Side-chain substitutions in a minibinder against a Sulfitobacter histidine kinase

The target is a histidine kinase from Sulfitobacter, and the sequence used here may be a single domain of it.

Target sequence: MIDWLKINSLRDEIGKDDFPEVVEIFIEEVAEMISGLPPKGSRDTLGADLHALKGSALNLGFADFANLCQIGETRAANGDAAGIELEPILKCYEESKNAFLSGLENGKLT

Starting binder, 79 residues: GFFRRLYREFRELLLFLIEEYDFEDDEEEREAIESRIARAIYYFVFSELRKAGYSESFAENLASNAASNAELIVRRRAQ

Predicted complex (target, then binder):
Amino acid sequence: MIDWLKINSLRDEIGKDDFPEVVEIFIEEVAEMISGLPPKGSRDTLGADLHALKGSALNLGFADFANLCQIGETRAANGDAAGIELEPILKCYEESKNAFLSGLENGKLT
Amino acid sequence: GFFRRLYREFRELLLFLIEEYDFEDDEEEREAIESRIARAIYYFVFSELRKAGYSESFAENLASNAASNAELIVRRRAQ
């Protein structure tokens, strides 16, 4: 679900003082991208939606969420955007976000 | 801090660049403008991160993500 080695590496690169700010920015970006998904948004841009979400997911170490975004992106590239089930993808994001924030509070970072 | 300012500047740059896209009616020109926007955002974010001393790998990763986000925002306006 969460690649804590990736997150530790990210924090070391960014610095302890700036890391919480970067986390906030990524979560805000993902929330904005999600708000534009179908049914509010069009399935015509769903491939691009999932591509952008995958990028943010990889930065946050949300490995399972990134994998689901990749699968969906590939389906959209093959012309099957209508068949993509968003509910499991969004559920995975919420679970990943909760595990991530809980892990930050419980000292998963070294 | 630095990242919040960078994020604000990225969004401001994107908003400025989208004006040209919004005023263009020709589909081929709109696609060309979209590509130019993505490249401009990429190099702005990459350059700012490198000037701040971040690694090339980190700067590339964030710049690529910002460019993808910019492309998405532009494409959603076409819908």
């Amino acid at each position: 679900m969460i690649d804590w080695l990736k997150i530790n590496s990210l924090r070391d690169e960014i610095g302890k003082d700036d890391f919480p700010e970067v986390v906030e920015i990524f979560i805000e970006e993902v929330a904005e991208m999600i708000s534009g998904l179908p049914p509010k948004g069009s399935r015509d841009t769903l491939g691009a939606d999932l591509h952008a979400l995958k990028g943010s997911a990889l930065n946050l170490g949300f490995a399972d969420f990134a994998n689901l975004c990749q699968i969906g992106e590939t389906r959209a590239a093959n012309g099957d955007a209508a068949g993509i089930e968003l509910e499991p993808i969004l559920k995975c994001y919420e679970e990943s976000k909760n595990a991530f924030l809980s892990g930050l509070e419980n000292g998963k970072l070294t | 801090g630095f990242f919040r300012r960078l994020y604000r500047e990225f969004r401001e740059l994107l908003l400025f660049l989208i004006e040209e896209y919004d005023f263009e009616d020709d589909e081929e020109e709109r696609e060309a403008i979209e590509s130019r926007i993505a490249r401009a955002i990429y190099y702005f974010v990459f350059s700012e991160l490198r000037k701040a001393g971040y690694s090339e790998s980190f700067a590339e990763n964030l710049a690529s993500n910002a460019a993808s986000n910019a492309e998405l925002i532009v494409r959603r306006r076409a819908q």

The site is mostly helical and mixes acidic side chains with nonpolar ones. In the starting design, the binder's first helix lies along the target from I14 to E32. Its third helix runs from the target's E13, past N59 and H51, to G36 and D49, and its C-terminus reaches the target loop bearing S42 and T45. All structures and binding effects described here are computed, not measured.

Each variant is made from the running best, initially the starting design, and compared with it. Substitutions are carried forward only when the variant comes out ahead.

Variant 1. R76→Y replaces an arginine in the binder's third helix that forms a salt bridge with target D49, hydrogen-bonds to the backbone of M33 and rests against G36. The substitution is predicted to impair binding severely. The tyrosine lies against target T45 and A48 instead, and the hydrogen bond from binder S68 to target H51 also disappears. A rigid, neutral ring probably cannot replace the arginine's polar links.

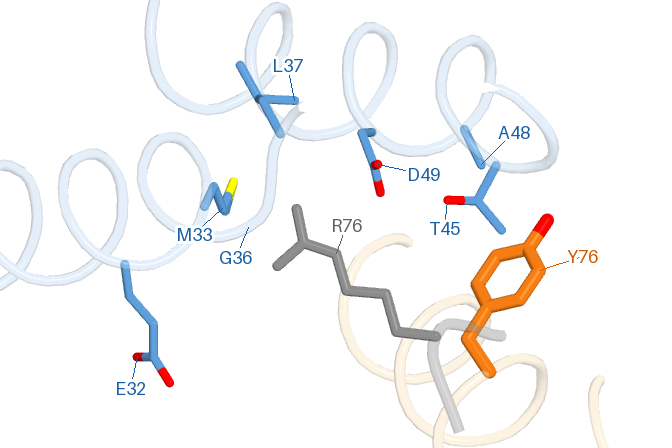
R76→Y near target M33, G36, T45, A48 and D49, with the old side chain in gray, the new one in orange and target residues in blue. In every panel, a dashed line is a polar contact in that particular model; some don't hold up in repeat predictions, and the text doesn't count them.

Variant 2. R4→H alters the first helix, where the arginine lies across target E21 and I25 and pairs with E24 and E28. The variant comes out behind in the prediction. Histidine holds only E21, through packing and a backbone hydrogen bond. It is likely too short, and too seldom charged, to engage the other glutamates.

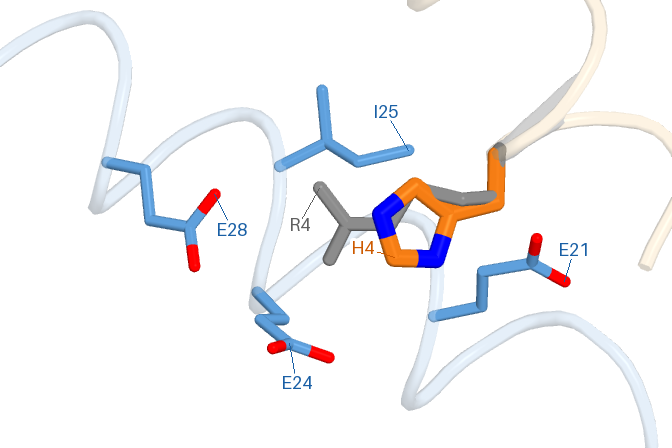
R4→H beside target E21, E24, I25 and E28.

Variant 3. R76→E reverses the charge of the residue that links target D49 with M33 and G36. The modelled interface deteriorates. The glutamate only grazes G36, and a new hydrogen bond from binder N65 to target S56 comes with losses at target H51 and A48. The likely cause is that a carboxylate can neither pair with D49 nor donate a hydrogen bond to the backbone.

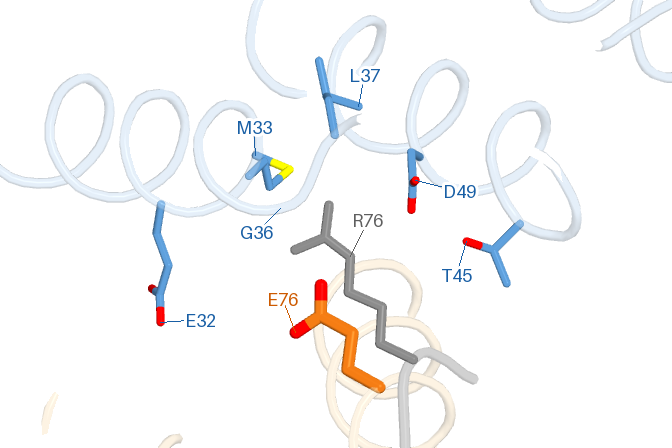
R76→E with target M33, G36 and D49.

Variant 4. R11→E puts an acid in the first helix, in place of an arginine that forms a salt bridge with target E32. The change is predicted to be damaging. The new side chain finds no lasting partner, which suggests that this acidic stretch of the target prefers a positive charge opposite it.

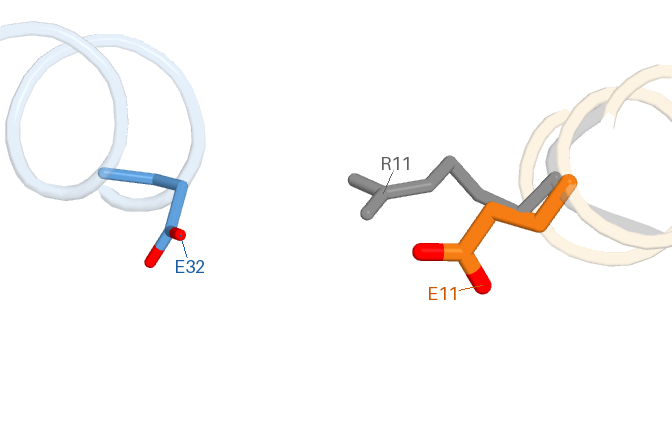
R11→E and target E32.

Variant 5. R75→D and R76→Y change neighbors in the third helix. R75 only brushes target T45 and A48, whereas R76 engages M33, G36 and D49. The pair comes out behind in the prediction. The aspartate makes no stable contact and the tyrosine scarcely reaches T45, so the loss of R76 is the probable cause. The contacts do not explain why the setback is smaller than with R76→Y alone.

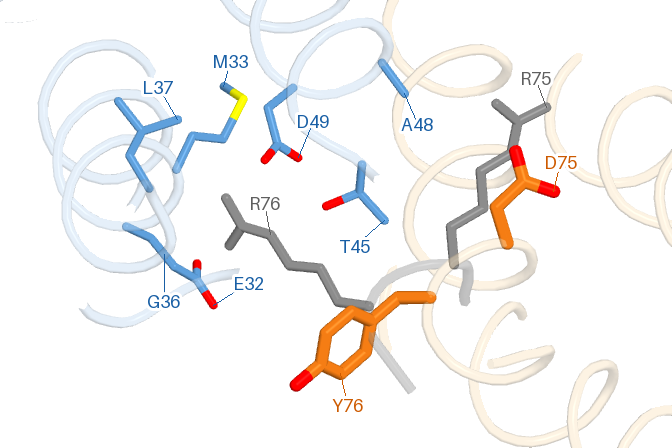
R75→D and R76→Y near target M33, G36, T45, A48 and D49.

Variant 6. S55→R lengthens a residue in the loop before the third helix, where serine hydrogen-bonds to target E13 through both backbone and side chain. Predicted binding is essentially unchanged. Arginine keeps the backbone bond, lies against E13 and forms a salt bridge with it. The ion pair may be worth about as much as the hydrogen bond it replaces.

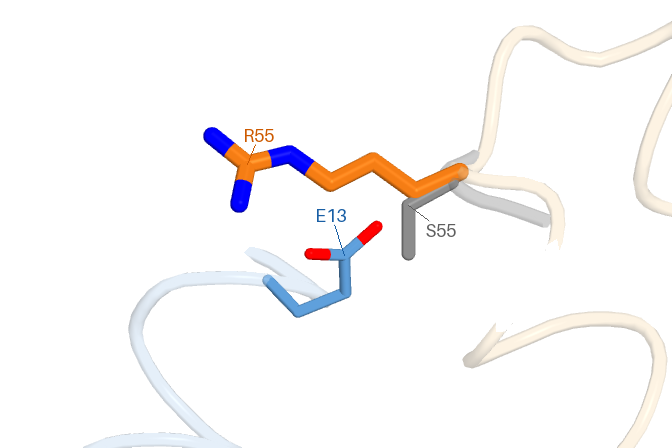
S55→R beside target E13.

Variant 7. R4→K and R76→H affect opposite ends of the interface. R4 contacts target E21, E24, I25 and E28, while R76 contacts M33, G36 and D49. Together the substitutions are predicted to impair binding. Lysine retains E21 and E24 but gives up I25 and E28, and histidine only skims G36, T45 and D49. Both replacements appear to lack arginine's reach, though their effects cannot be separated.

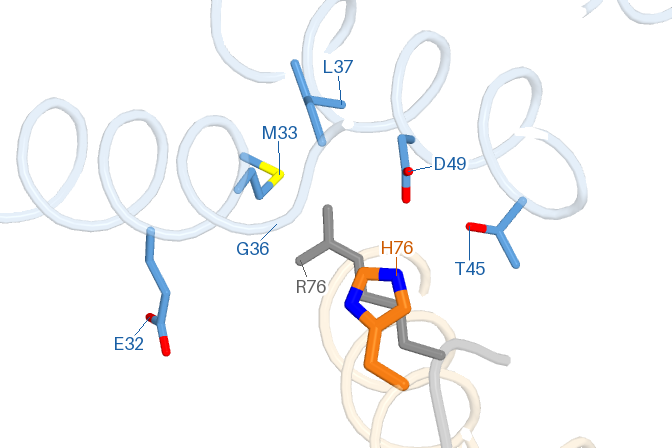
R76→H with target M33, G36, T45 and D49.

Variant 8. Q79→F makes the binder's last residue aromatic, replacing a glutamine that rests on target S42 and T45. The substitution is predicted to be tolerated, with no clear gain. The ring settles against D44 and T45, apparently trading one loop contact for another of similar value.

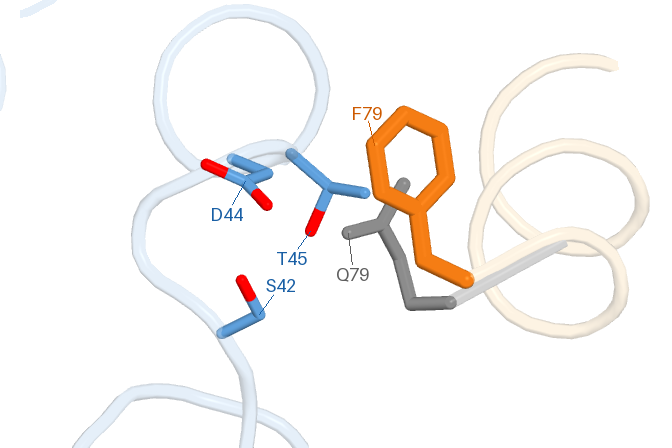
Q79→F beside target S42, D44 and T45.

Variant 9. F3→Y and R4→L alter the start of the first helix. F3 sits against target I14, D18 and V22 and makes a backbone hydrogen bond to E21, while R4 pairs with E24 and E28. The variant falls far behind in the prediction. It has no reliable modelled position on the target, so its contacts cannot be described. A hydroxyl forced against nonpolar residues and the removal of a positive charge could each contribute.

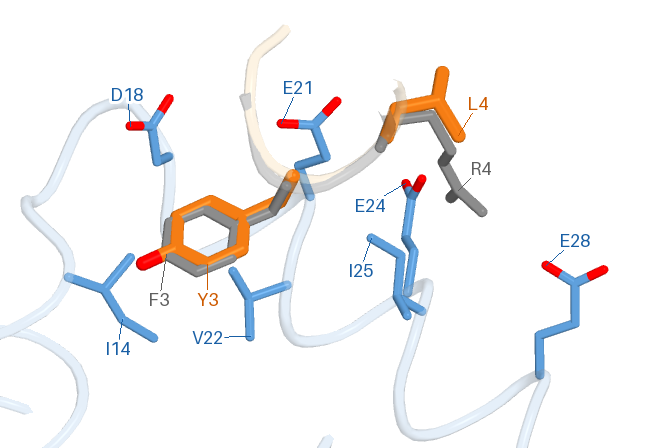
F3→Y and R4→L with target I14, D18, V22, E24 and E28.

Variant 10. S55→T and Q79→F change the serine that hydrogen-bonds to target E13 and the glutamine that meets S42 and T45. The prediction puts this variant about level with the running best. Threonine still hydrogen-bonds to E13, though the backbone bond is gone, and phenylalanine only grazes T45. The details of these loop contacts seem to matter little.

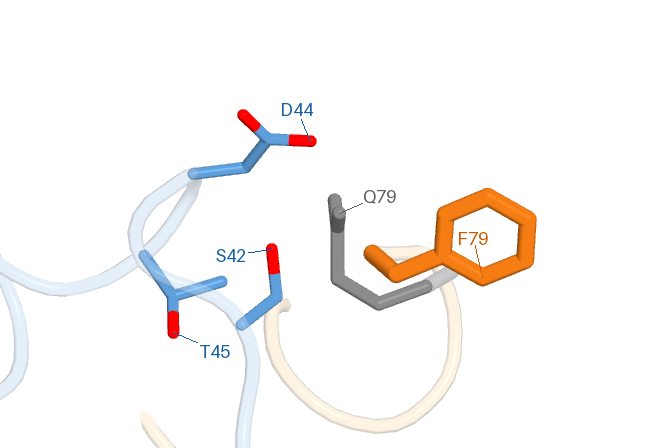
Q79→F near target S42, D44 and T45.

Variant 11. Y7→L removes a ring in the first helix that lies against target I25 and E29. The modelled interface deteriorates. Leucine hardly reaches either residue. Binder R11 gains a salt bridge with E29, but the third helix loses its hydrogen bonds to target E29, M33 and H51. Leucine may fill this space less well than a flat ring, letting the binder shift.

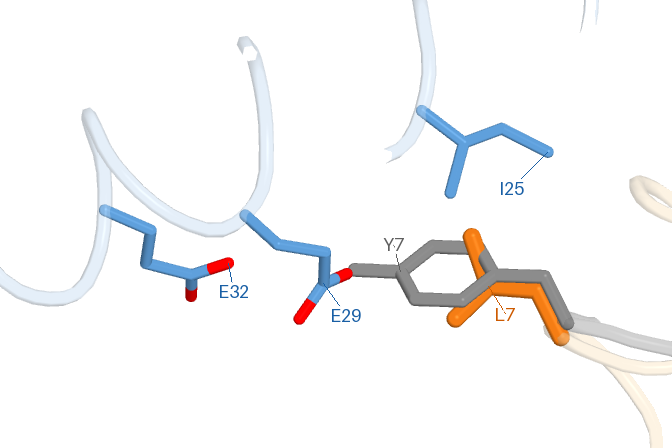
Y7→L opposite target I25, E29 and E32.

Variant 12. F2→W and Q79→N modify the two ends of the binder, where F2 brushes target E21 and Q79 rests on S42 and T45. Predicted binding stays about the same. Tryptophan is as marginal at E21 as phenylalanine, and asparagine keeps only T45. Both positions are probably peripheral.

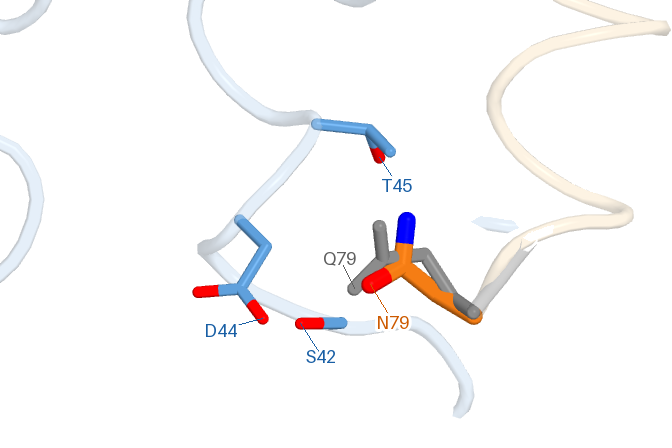
Q79→N beside target S42, D44 and T45.

Variant 13. Y7→H and S68→T replace the tyrosine on target I25 and E29 and the third-helix serine that hydrogen-bonds to H51. The combination is predicted to improve binding and becomes the running best. Histidine preserves the packing that leucine loses and adds a hydrogen bond to E29. Threonine exchanges the H51 bond for contact with target A52, plausibly through its extra methyl group. Either substitution, or both, could account for the gain.

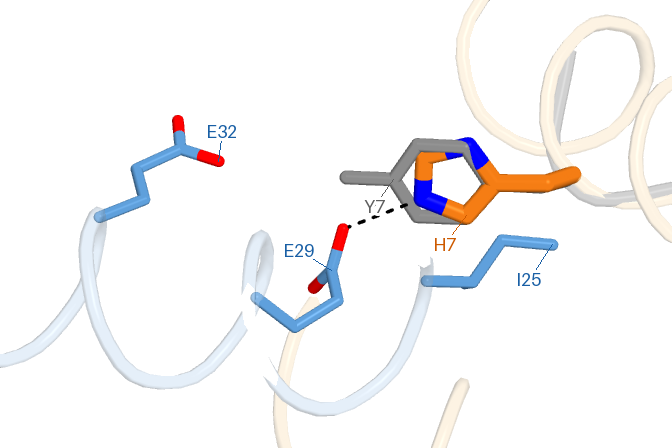
Y7→H opposite target I25, E29 and E32.

Variant 14. F58→L trims a side chain early in the third helix that lies against target E13 and I14. The variant comes out ahead in the prediction, so L58 joins H7 and T68 in the running best. Leucine keeps the same partners, while binder Y54 moves from E13 onto I14 and hydrogen-bonds to target D18. Hydrogen bonds from binder S55 to E13 and binder N69 to target E29 are lost. The smaller side chain may let the adjacent loop sit more favorably.

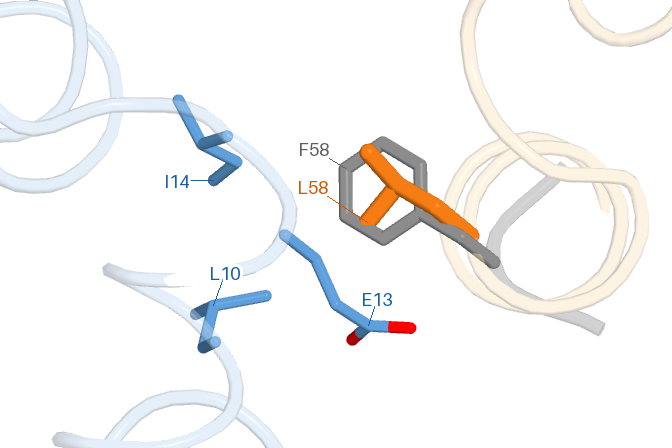
F58→L with target L10, E13 and I14.

Variant 15. N69→D turns an amide in the third helix, now resting against target M33, into an acid of similar shape. This is predicted to be damaging. The aspartate sits close to target E29, binder L72 and R76 lose their packing on M33, and binder N65 loses its hydrogen bond to S56. Since size hardly changes, repulsion from E29 is the likely cause.

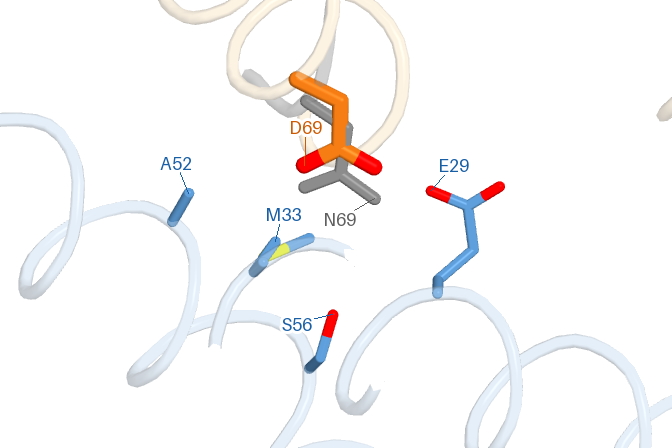
N69→D among target E29, M33, A52 and S56.

Variant 16. R11→K and R76→M replace the arginine that now pairs with target E29 and E32 and the one that engages M33, G36 and D49. The variant comes out behind in the prediction. Lysine maintains its predecessor's salt bridges. Methionine lies against E32 and G36 without polar bonds, and binder R75 takes over the pairing with D49. Given the earlier variants, losing R76 is the likelier cause, although R11→K is not tested alone.

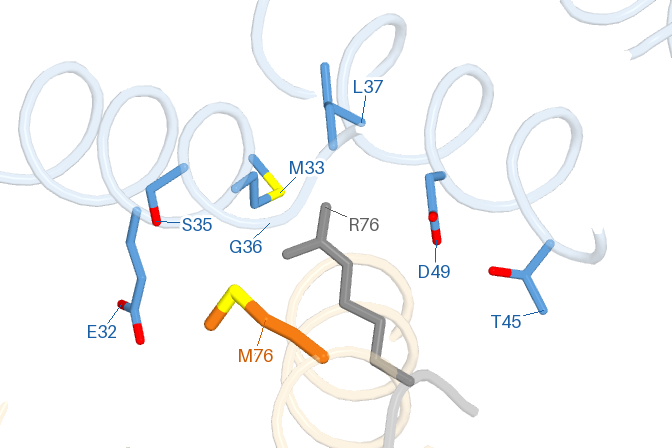
R76→M near target E32, M33, G36 and D49.

Variant 17. E24→I and E34→I replace two of the binder's own glutamates, in a loop and the second helix respectively, neither in lasting contact with the target. The pair is predicted to be tolerated but offers no advantage. The isoleucines also make no stable contact, which probably explains the result. Binder Q79 lets go of target S42 at no evident cost.

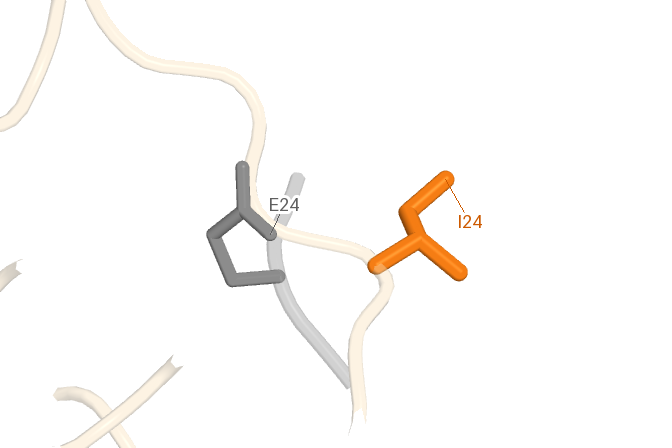
The binder's E24→I, with no target residue close enough to be drawn.

Variant 18. F3→E puts a carboxylate in place of the ring that nestles among target I14, D18, E21 and V22. Binding is predicted to be severely impaired, and the binder can no longer be placed on the target with confidence. Glutamate presumably forfeits the nonpolar packing on I14 and V22 while bringing negative charge toward D18 and E21.

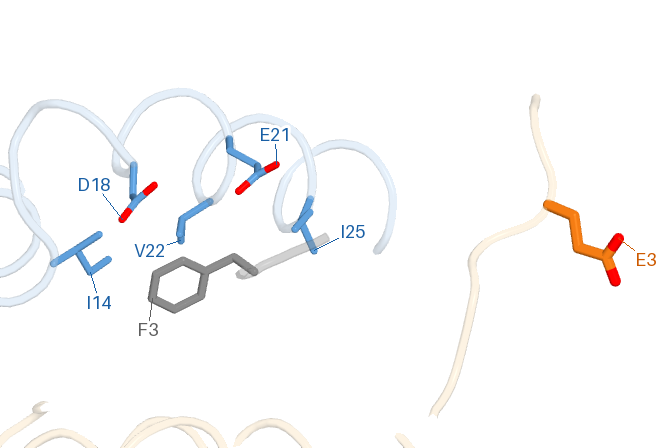
F3→E, laid onto the earlier design's pose, with target I14, D18, E21 and V22.

The best design overall is variant 14, which carries Y7→H, F58→L and S68→T. It comes out far ahead of the starting design in the prediction, and its interface is modelled with confidence.

Final sequence: GFFRRLHREFRELLLFLIEEYDFEDDEEEREAIESRIARAIYYFVFSELRKAGYSESLAENLASNAATNAELIVRRRAQ

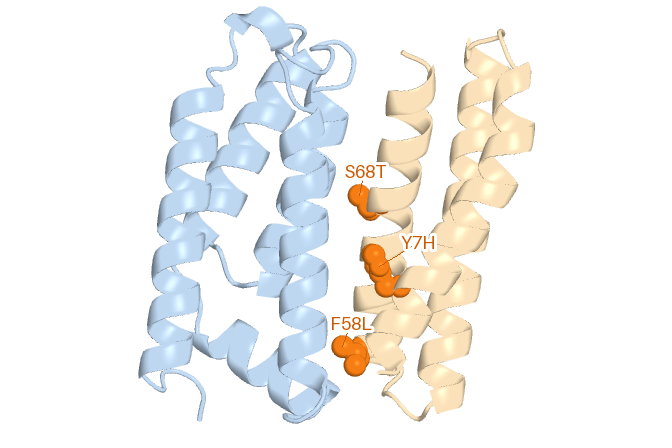
The final complex, with the target in pale blue, the binder in pale orange and the side chains that differ from the start as orange spheres.

The predictions favor a binder that covers this target's nonpolar patches and meets its acids with long, positive side chains. On the first helix, that means phenylalanine at position 3 against target I14 and V22, arginine at 4 for E24 and E28, and a positive residue at 11 for E29 and E32. Position 7 appears to want a flat ring over I25 and E29, and histidine there does best in combination with threonine at 68, which faces target A52.

On the third helix, the predictions prefer leucine to phenylalanine at 58, against target E13 and I14, and neutral asparagine to aspartate at 69. They favor arginine at 76, where it spans target D49 and the M33 backbone, and every variant that replaces it falls behind. Binder N61, L62, N65 and L72 also line the modelled interface but are untested. Positions 2, 24, 34, 55 and 79 accept the substitutions tried, without predicted benefit. The changes to avoid are acids at binder positions 3, 11, 69 and 76, leucine at 7, and shorter or uncharged replacements for the arginines at 4 and 76.